Designing a minibinder against the heme-degrading monooxygenase HmoA

The target was HmoA from Thermosporothrix: MFIMQASFEVARQFEDRMQAKYRKDREAIKEAEGNIAYECWRREHDTTVEYVFVSKWEQEADFKKWISRDAHKQEHREQIQRRRAGEDDGFSVKKVLHSFELFV

The starting 80-residue binder was: GRERVELARRPDGVLVRERTVDGDIVTERYTTESPRGVIVRIPRRRRNEPPDSQADLLNLLLMAAPENEDVVREAIRRLQ

Here is the predicted structure of the unmutated complex.
């Protein structure tokens, strides 16, 4: 079992974007081959909010297929457009990705 | 051993790879040195295992740091 913990810390005014991402990905991942579980953890800091997306997969290859899908490419293009329009000033503060194996 | 290498430098940032080898274990960390400061840590692997493909690495780095697309793509190109 492969586990990905993707932590995204954002400025508070951009919190709605992370919540929309969770709601969209929660539905899309139901059709992803090899997905075992998906959840999102939320924690407040002084001026930022942290969202941790935790996904569990039968194999690491299933996760790699998930991140290569066309919907990710569309999200990427939209983020670039917002950045060029100046709409993303201060959006992302910190991003950390960690992977784990299930200990049995 | 510990190794720190600037992979690429573009207007959207500087991509630095830190690689640590401890016995059979290789750990890599990719960090953008841009005004927003993004840290991406790649999963550990054993020394005798092949590294991630360039396509897999590109997809992972773009997912973590889409705002740094130009420097990420340049770094991947240079690793070829």
């Amino acid at each position: 079992m492969f586990i990905m913990q993707a932590s995204f810390e954002v400025a508070r005014q951009f919190e709605d974007r992370m919540q929309a991402k969770y709601r969209k990905d929660r539905e899309a991942i139901k059709e992803a081959e090899g997905n075992i579980a998906y959840e999102c953890w939320r924690r407040e800091h002084d001026t930022t909010v942290e969202y941790v997306f935790v996904s569990k997969w039968e194999q690491e290859a299933d996760f790699k297929k998930w991140i290569s899908r066309d919907a990710h490419k569309q999200e990427h293009r939209e983020q670039i457009q917002r950045r060029r329009a100046g709409e993303d000033d201060g959006f992302s503060v910190k991003k950390v990705l960690h992977s784990f194996e299930l200990f049995v | 051993g510990r190794e720190r290498v600037e992979l690429a430098r573009r207007p959207d940032g500087v991509l630095v790879r830190e690689r640590t080898v401890d016995g059979d274990i290789v750990t890599e960390r990719y960090t953008t040195e841009s005004p927003r400061g993004v840290i991406v840590r790649i999963p550990r692997r054993r020394r005798n295992e092949p590294p991630d493909s360039q396509a897999d690495l590109l997809n992972l780095l773009l997912m973590a740091a889409p705002e740094n697309e130009d420097v990420v793509r340049e770094a991947i190109r240079r690793l070829q």

All structures and binding effects described here were computed, not measured.

1. The first mutation, I39M, put a flexible methionine in place of a branched isoleucine in the binder's fourth strand. The starting design had no reliable placement on the target, so Ile39 had no contacts to read. The prediction was that I39M left the binder holding the target less tightly. The variant could not be placed either, leaving the cause unknown.

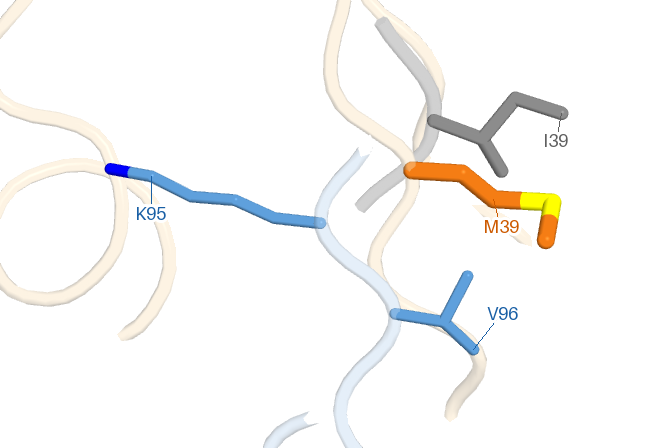
I39M near target Lys95 and Val96, with the old side chain in gray, the new one in orange and target residues in blue. Throughout, dashed lines are the polar contacts of just the one model drawn; a bond that most other predictions lack is treated as absent in the text.

2. E67D shortened an acidic side chain in a binder loop, again with no known partners. Following E67D, the target was predicted to be bound worse than by the running best. No trustworthy complex emerged to explain why.

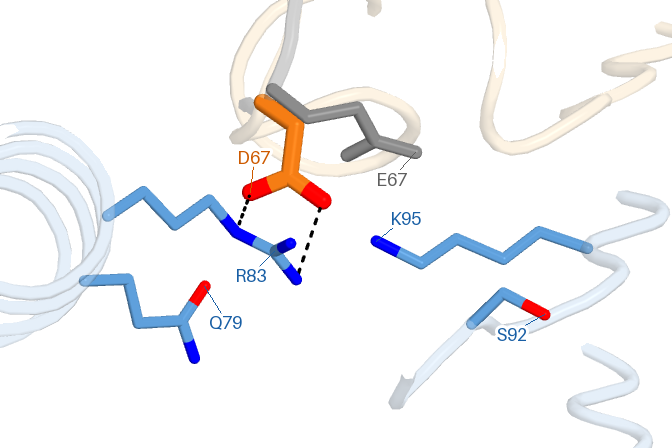
E67D with target Gln79, Arg83, Ser92 and Lys95.

3. E69K reversed a charge in the binder's second helix. All told, the variant was modelled as binding more weakly. Its position on the target remained uncertain, and the starting design stayed the running best.

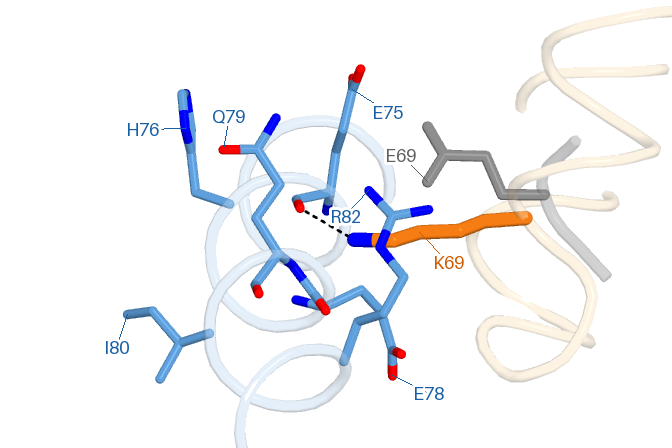
E69K with target Glu75, His76, Glu78 and Gln79.

4. V40I, R41Y and P43K changed three residues of the fourth strand, none with established contacts. With all three in place, binding was expected to increase greatly, and the variant became the running best. The binder now had a defined position. Its Ile40 made backbone hydrogen bonds with target Lys95 and Leu97 and rested against Val96, its Tyr41 lay on target Leu97, and its Lys43 formed a salt bridge with target Glu60. Proline lacks a backbone NH and fits strands poorly, so removing it may have helped the two strands pair, but no single mutation could be credited.

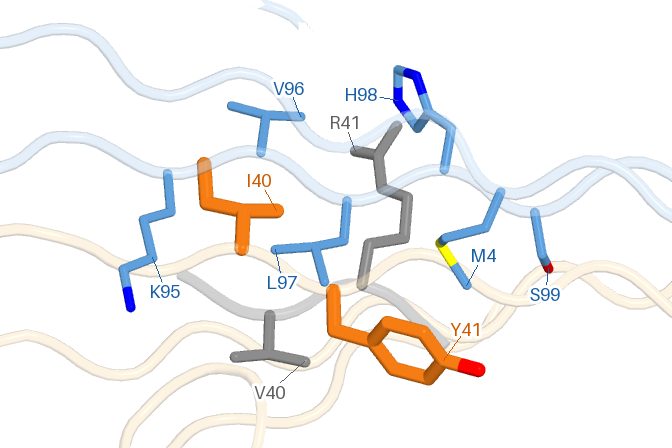
V40I and R41Y with target Met4 and Lys95 through Ser99.

5. I39L altered a strand residue that now leaned on target Lys95. In the model, it left the binder holding the target about as tightly, and it was not kept. Binder Leu39 met the same lysine, suggesting that either hydrophobic side chain could cover its long carbon stem.

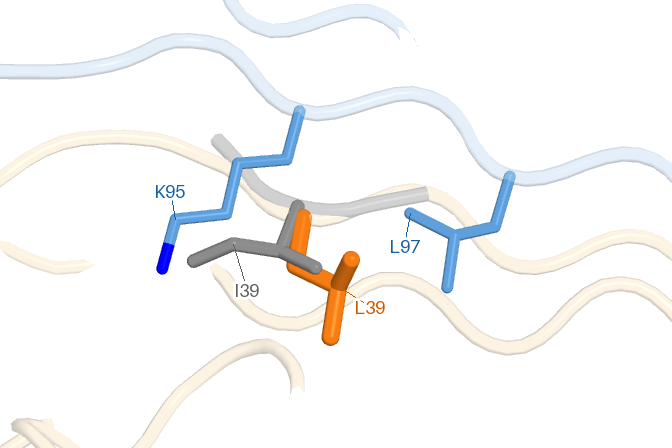
I39L with target Lys95 and Leu97.

6. L62F introduced an aromatic ring into the binder's first helix, where Leu62 had no lasting contact with the target. Following L62F, predicted binding was worse than for the running best. Binder Phe62 reached target His76 and binder Asn59 met target Ser68, so the new contacts did not explain the decline.

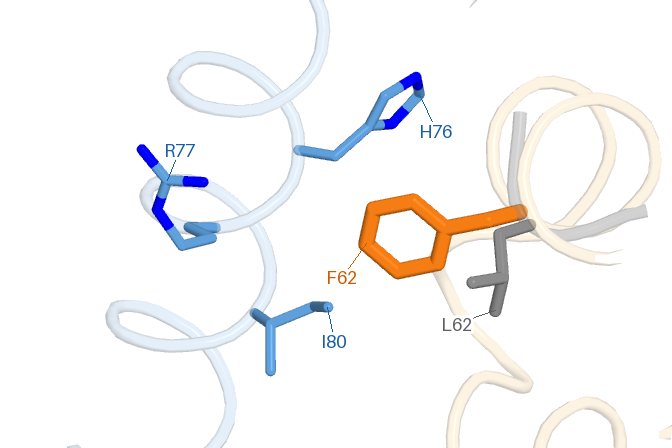
L62F with target His76, Arg77 and Ile80.

7. I40Y enlarged the binder residue that sat against target Val96 and paired with the backbone of Lys95 and Leu97. Overall, the variant was computed to bind far more weakly. Tyr40 kept those contacts and added target Lys94, but binder Arg36 lost its backbone hydrogen bonds to target Ser92 and Val93. The bulky ring may have pried that end of the strand pairing loose.

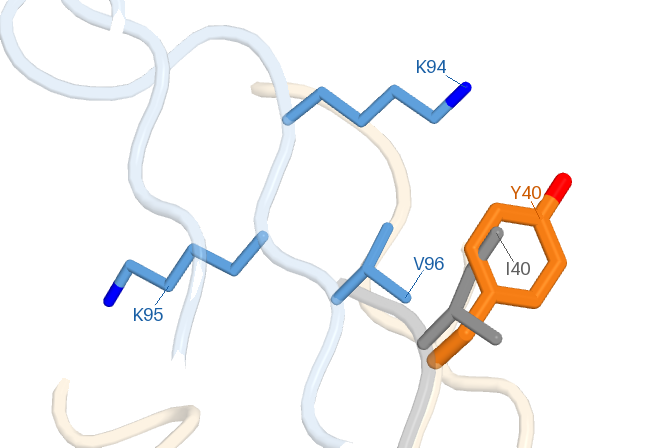
I40Y with target Lys94, Lys95 and Val96.

8. L62Y tried a more polar ring in place of binder Leu62, which had no steady target partner. Binding was expected to decrease relative to the running best. Tyr62 only grazed target His76, and binder Glu67 lost a salt bridge with target Arg83, which may have contributed.

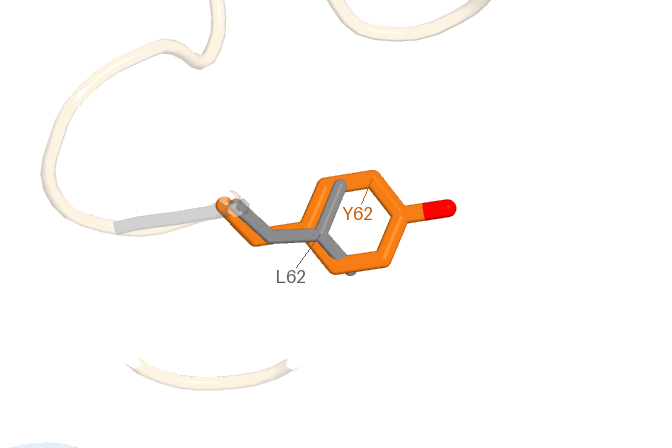
L62Y, with no target residue near enough to be drawn.

9. L62T replaced the same leucine with a small, polar threonine. The model indicated that this left the binder holding the target less tightly. Thr62 brushed target His76, and although contacts appeared elsewhere, binder Tyr41 and Ala64 came away from target Leu97. Since both larger and smaller replacements fared worse, leucine perhaps suited the binder's own helix and its packing.

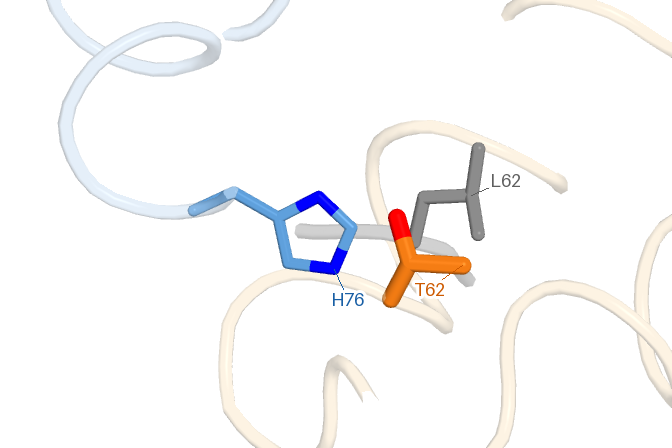
L62T with target His76.

10. R46E, E49D and E67T came together. In the binder, strand residue Arg46 had skimmed target Phe103, loop residue Glu49 had sat near the similarly charged target Glu101, and Glu67 had formed a salt bridge with target Arg83. Following these mutations, the target was predicted to be bound far worse. Glu46 and Asp49 made no lasting contacts, and Thr67 hardly reached Arg83. Losing the salt bridge was a plausible cost, though this round did not isolate it.

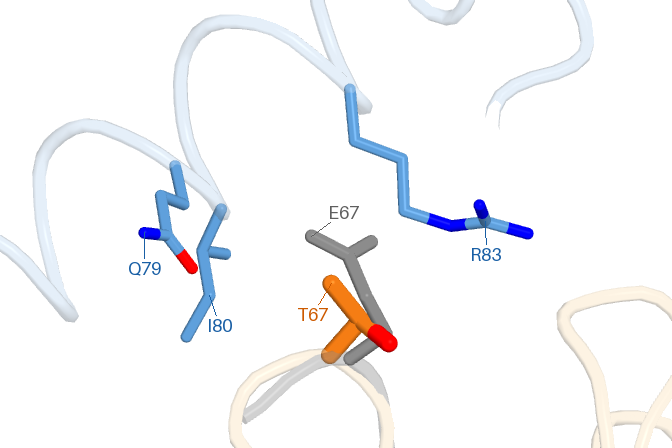
E67T with target Gln79, Ile80 and Arg83.

11. V38Y, I40L and R44E all fell in the binder's fourth strand. Val38 had paired with the backbone of target Val93 and Lys95, Ile40 had continued that pairing beside target Val96, and Arg44 had no stable partner. All told, the variant was modelled as binding much more weakly. Tyr38 hydrogen-bonded to target Lys94, Leu40 kept the old contacts and Glu44 stayed free, but binder residues 36 and 38 both lost their backbone bonds to Val93. Valine and isoleucine branch next to the backbone and favor strands, so replacing both may have frayed the pairing.

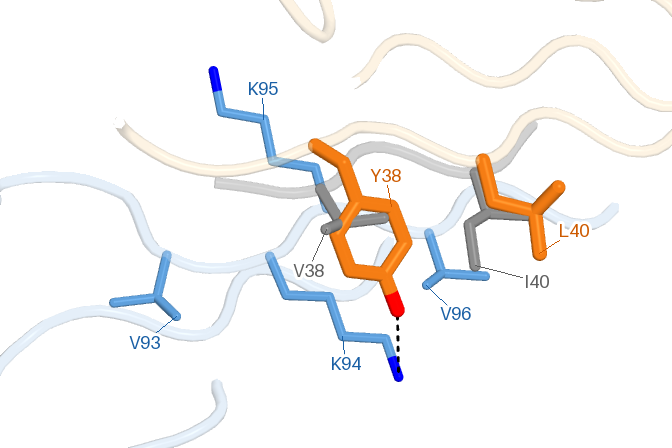
I40L and V38Y with target Val93 through Val96.

12. M63D placed a short acid in the binder's first helix, where Met63 had rested on target Ile67 and Leu97. Binding was expected to increase, and this variant became the running best. Asp63 stayed against Ile67 and gained hydrogen bonds to target His72 and His76. A carboxylate can accept hydrogen bonds from histidines, which probably outweighed the lost hydrophobic contact with Leu97.

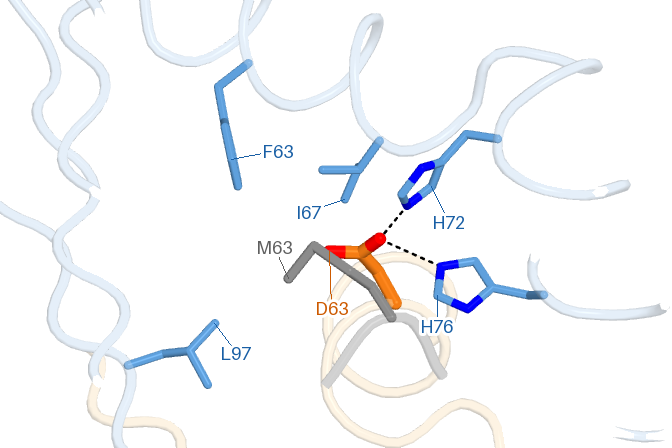
M63D with target Phe63, Ile67, His72, His76 and Leu97.

13. G37L added a side chain to the binder's fourth strand, where Gly37 had lightly touched target Ser92 and Val93. The prediction was that it left the binder holding the target far less tightly. Leu37 pressed on both residues, but neighboring binder Arg36 lost its backbone hydrogen bond to Ser92. Glycine may have allowed a close approach or a backbone shape that leucine could not.

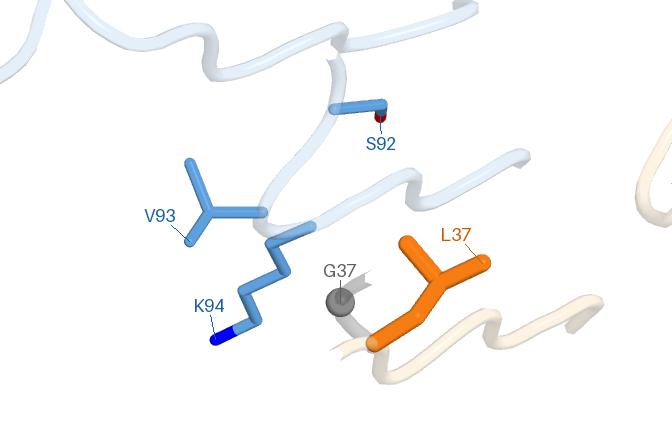
G37L with target Ser92, Val93 and Lys94.

14. R10E, in the binder's first strand, came with two reversions, I40V and K43P. Arg10 had no steady target contact, Ile40 lay on target Val96, and Lys43 paired with target Glu60. Following these mutations, computed binding was far worse than for the running best. Glu10 found no partner and Val40 preserved the old contacts, while Pro43 gave up the salt bridge and merely grazed target Ser99. The proline was the likeliest cause, but it was not tested alone.

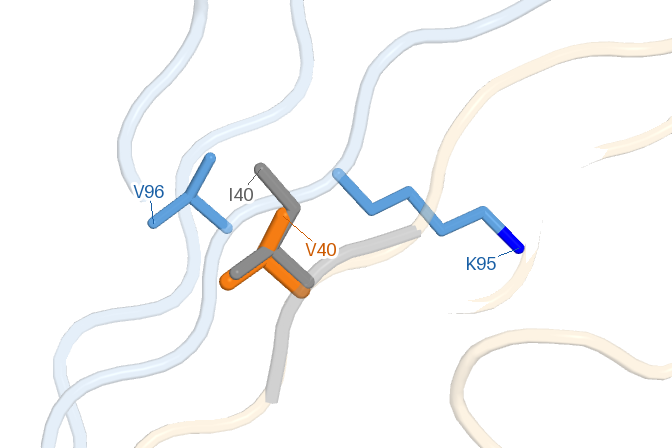
I40V with target Lys95 and Val96.

15. G37A, Y41F and L60K spanned the binder's fourth strand and first helix. Gly37 had skimmed target Ser92 and Val93, Tyr41 had lain on target Met4 and Leu97, and Leu60 on target Phe63 and Ile67. Altogether, the variant was predicted to bind far more weakly. The binder shifted, leaving Ala37 faintly touching target Lys95 and Val96, Phe41 brushing target Phe91, and Lys60 without a partner. Crowding at position 37 or a charge facing a hydrophobic patch could have moved it, but the three effects could not be separated.

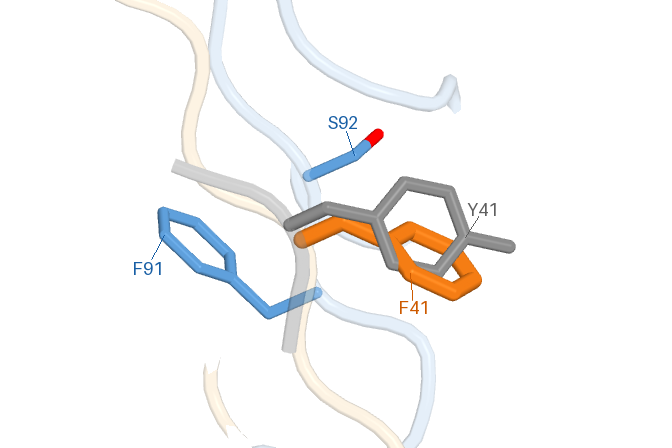
Y41F with target Phe91 and Ser92, the old binder overlaid on the new pose.

16. D52E lengthened an acid in a binder loop, where Asp52 formed a salt bridge with target Lys64 close to the negatively charged target Glu60. With this mutation, binding was expected to increase, making it the running best. Glu52 kept both neighbors. Elsewhere, binder Pro35 gained a backbone hydrogen bond to target Ser92 and binder Asp63 met target Ser68, while binder Arg36 and Asp56 lost salt bridges. The extra reach may have let the binder settle better, though the mixed contacts gave no clear explanation.

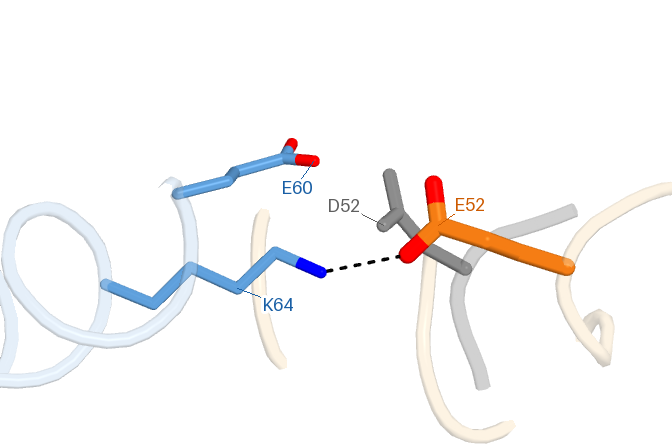
D52E with target Glu60 and Lys64.

17. I42M changed a binder strand residue that bonded to the backbone of target Leu97 and leaned on target His98. In the model, it left the binder holding the target much less tightly. Met42 retained both contacts, but those just gained by binder Pro35 and Asp63 disappeared. The stiffer, branched isoleucine may have kept the strand in better shape.

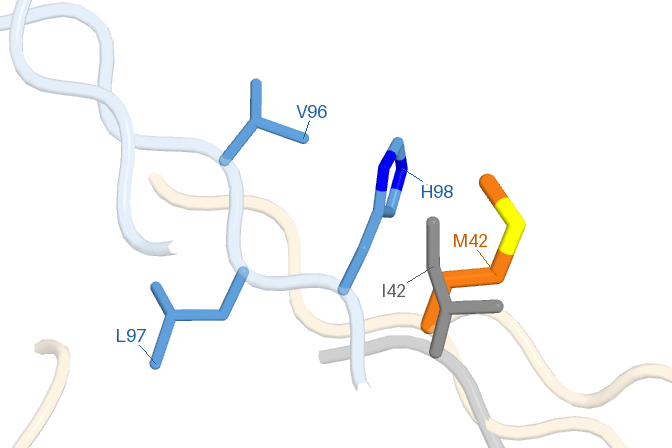
I42M with target Val96, Leu97 and His98.

18. R36K kept the positive charge of a binder loop residue that lay against target Arg83 and made backbone hydrogen bonds to target Ser92 and Val93. Following R36K, the target was predicted to be bound far worse. Lys36 gained a salt bridge with target Asp88 but lost the Arg83 packing and, along with binder Pro35, the bond to Ser92. Arginines can stack their flat ends despite sharing a charge, so lysine may have kept the repulsion without that benefit.

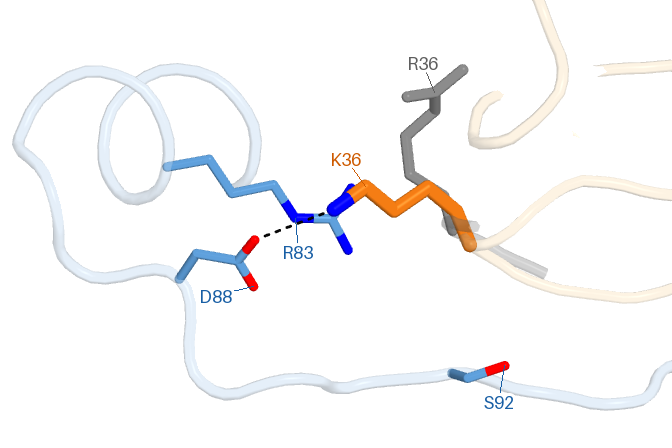
R36K with target Arg83, Asp88 and Ser92.

19. I40L, R44S and E52D altered binder residues that had, respectively, rested on target Val96, grazed target His98 and paired with target Lys64. All told, the variant was computed to bind far more weakly. Leu40 and Asp52 kept their partners, Ser44 had none, and the bond from binder Pro35 to target Ser92 vanished. Undoing D52E probably explained part of the drop, and leucine's weaker preference for strands may have added to it.

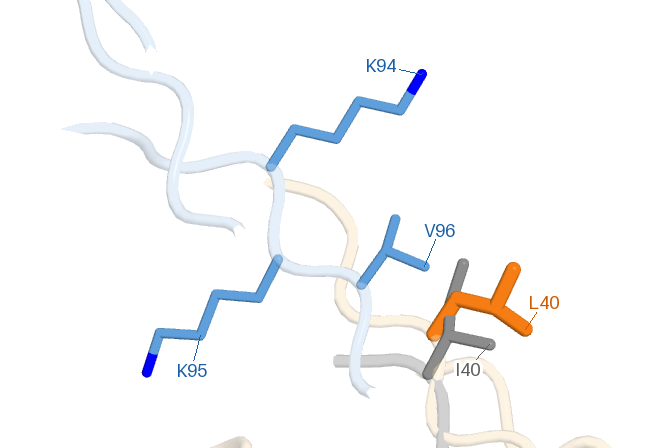
I40L with target Lys94, Lys95 and Val96.

The best design overall came from round 16 and carried V40I, R41Y, P43K, D52E and M63D. It was predicted to bind far better than the start, with a confidently modelled interface. Its sequence was: GRERVELARRPDGVLVRERTVDGDIVTERYTTESPRGVIIYIKRRRRNEPPESQADLLNLLLDAAPENEDVVREAIRRLQ

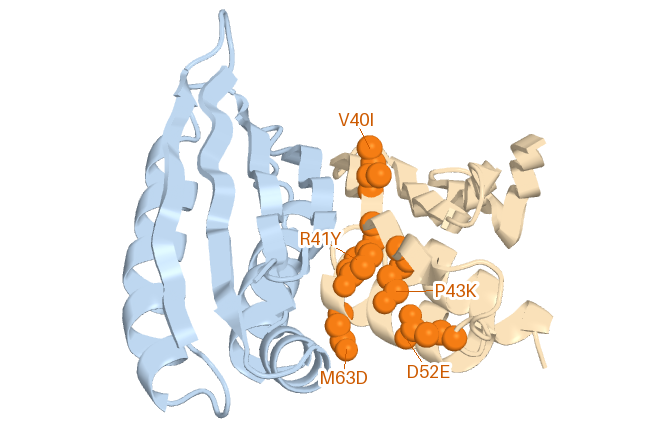
The final complex, with the target in pale blue, the binder in pale orange and side chains that differ from the start as orange spheres.

Above all, the predictions favored a binder strand that paired backbone to backbone with target Val93 through Leu97. Branched, hydrophobic Val38, Ile40 and Ile42 carried that pairing, while binder position 39 accepted isoleucine or leucine and Tyr41 covered target Leu97. At one end the models preferred binder Arg36 and a tiny Gly37, and at the other a positive Lys43 facing target Glu60.

Beyond the strand, they favored acids on the binder: Glu52 for target Lys64, Asp63 beside target His72, and Glu67 near target Lys95 and Arg83. Leucine remained the choice at binder positions 60 and 62. The predictions argued against bulky additions at 37 or 40, methionine at 42 and lysine at 36, and less certainly, since these came only in combinations, against proline at 43 and a charge at 60. A new side-chain contact was a poor trade in these models whenever it cost backbone hydrogen bonds to target Ser92 or Val93.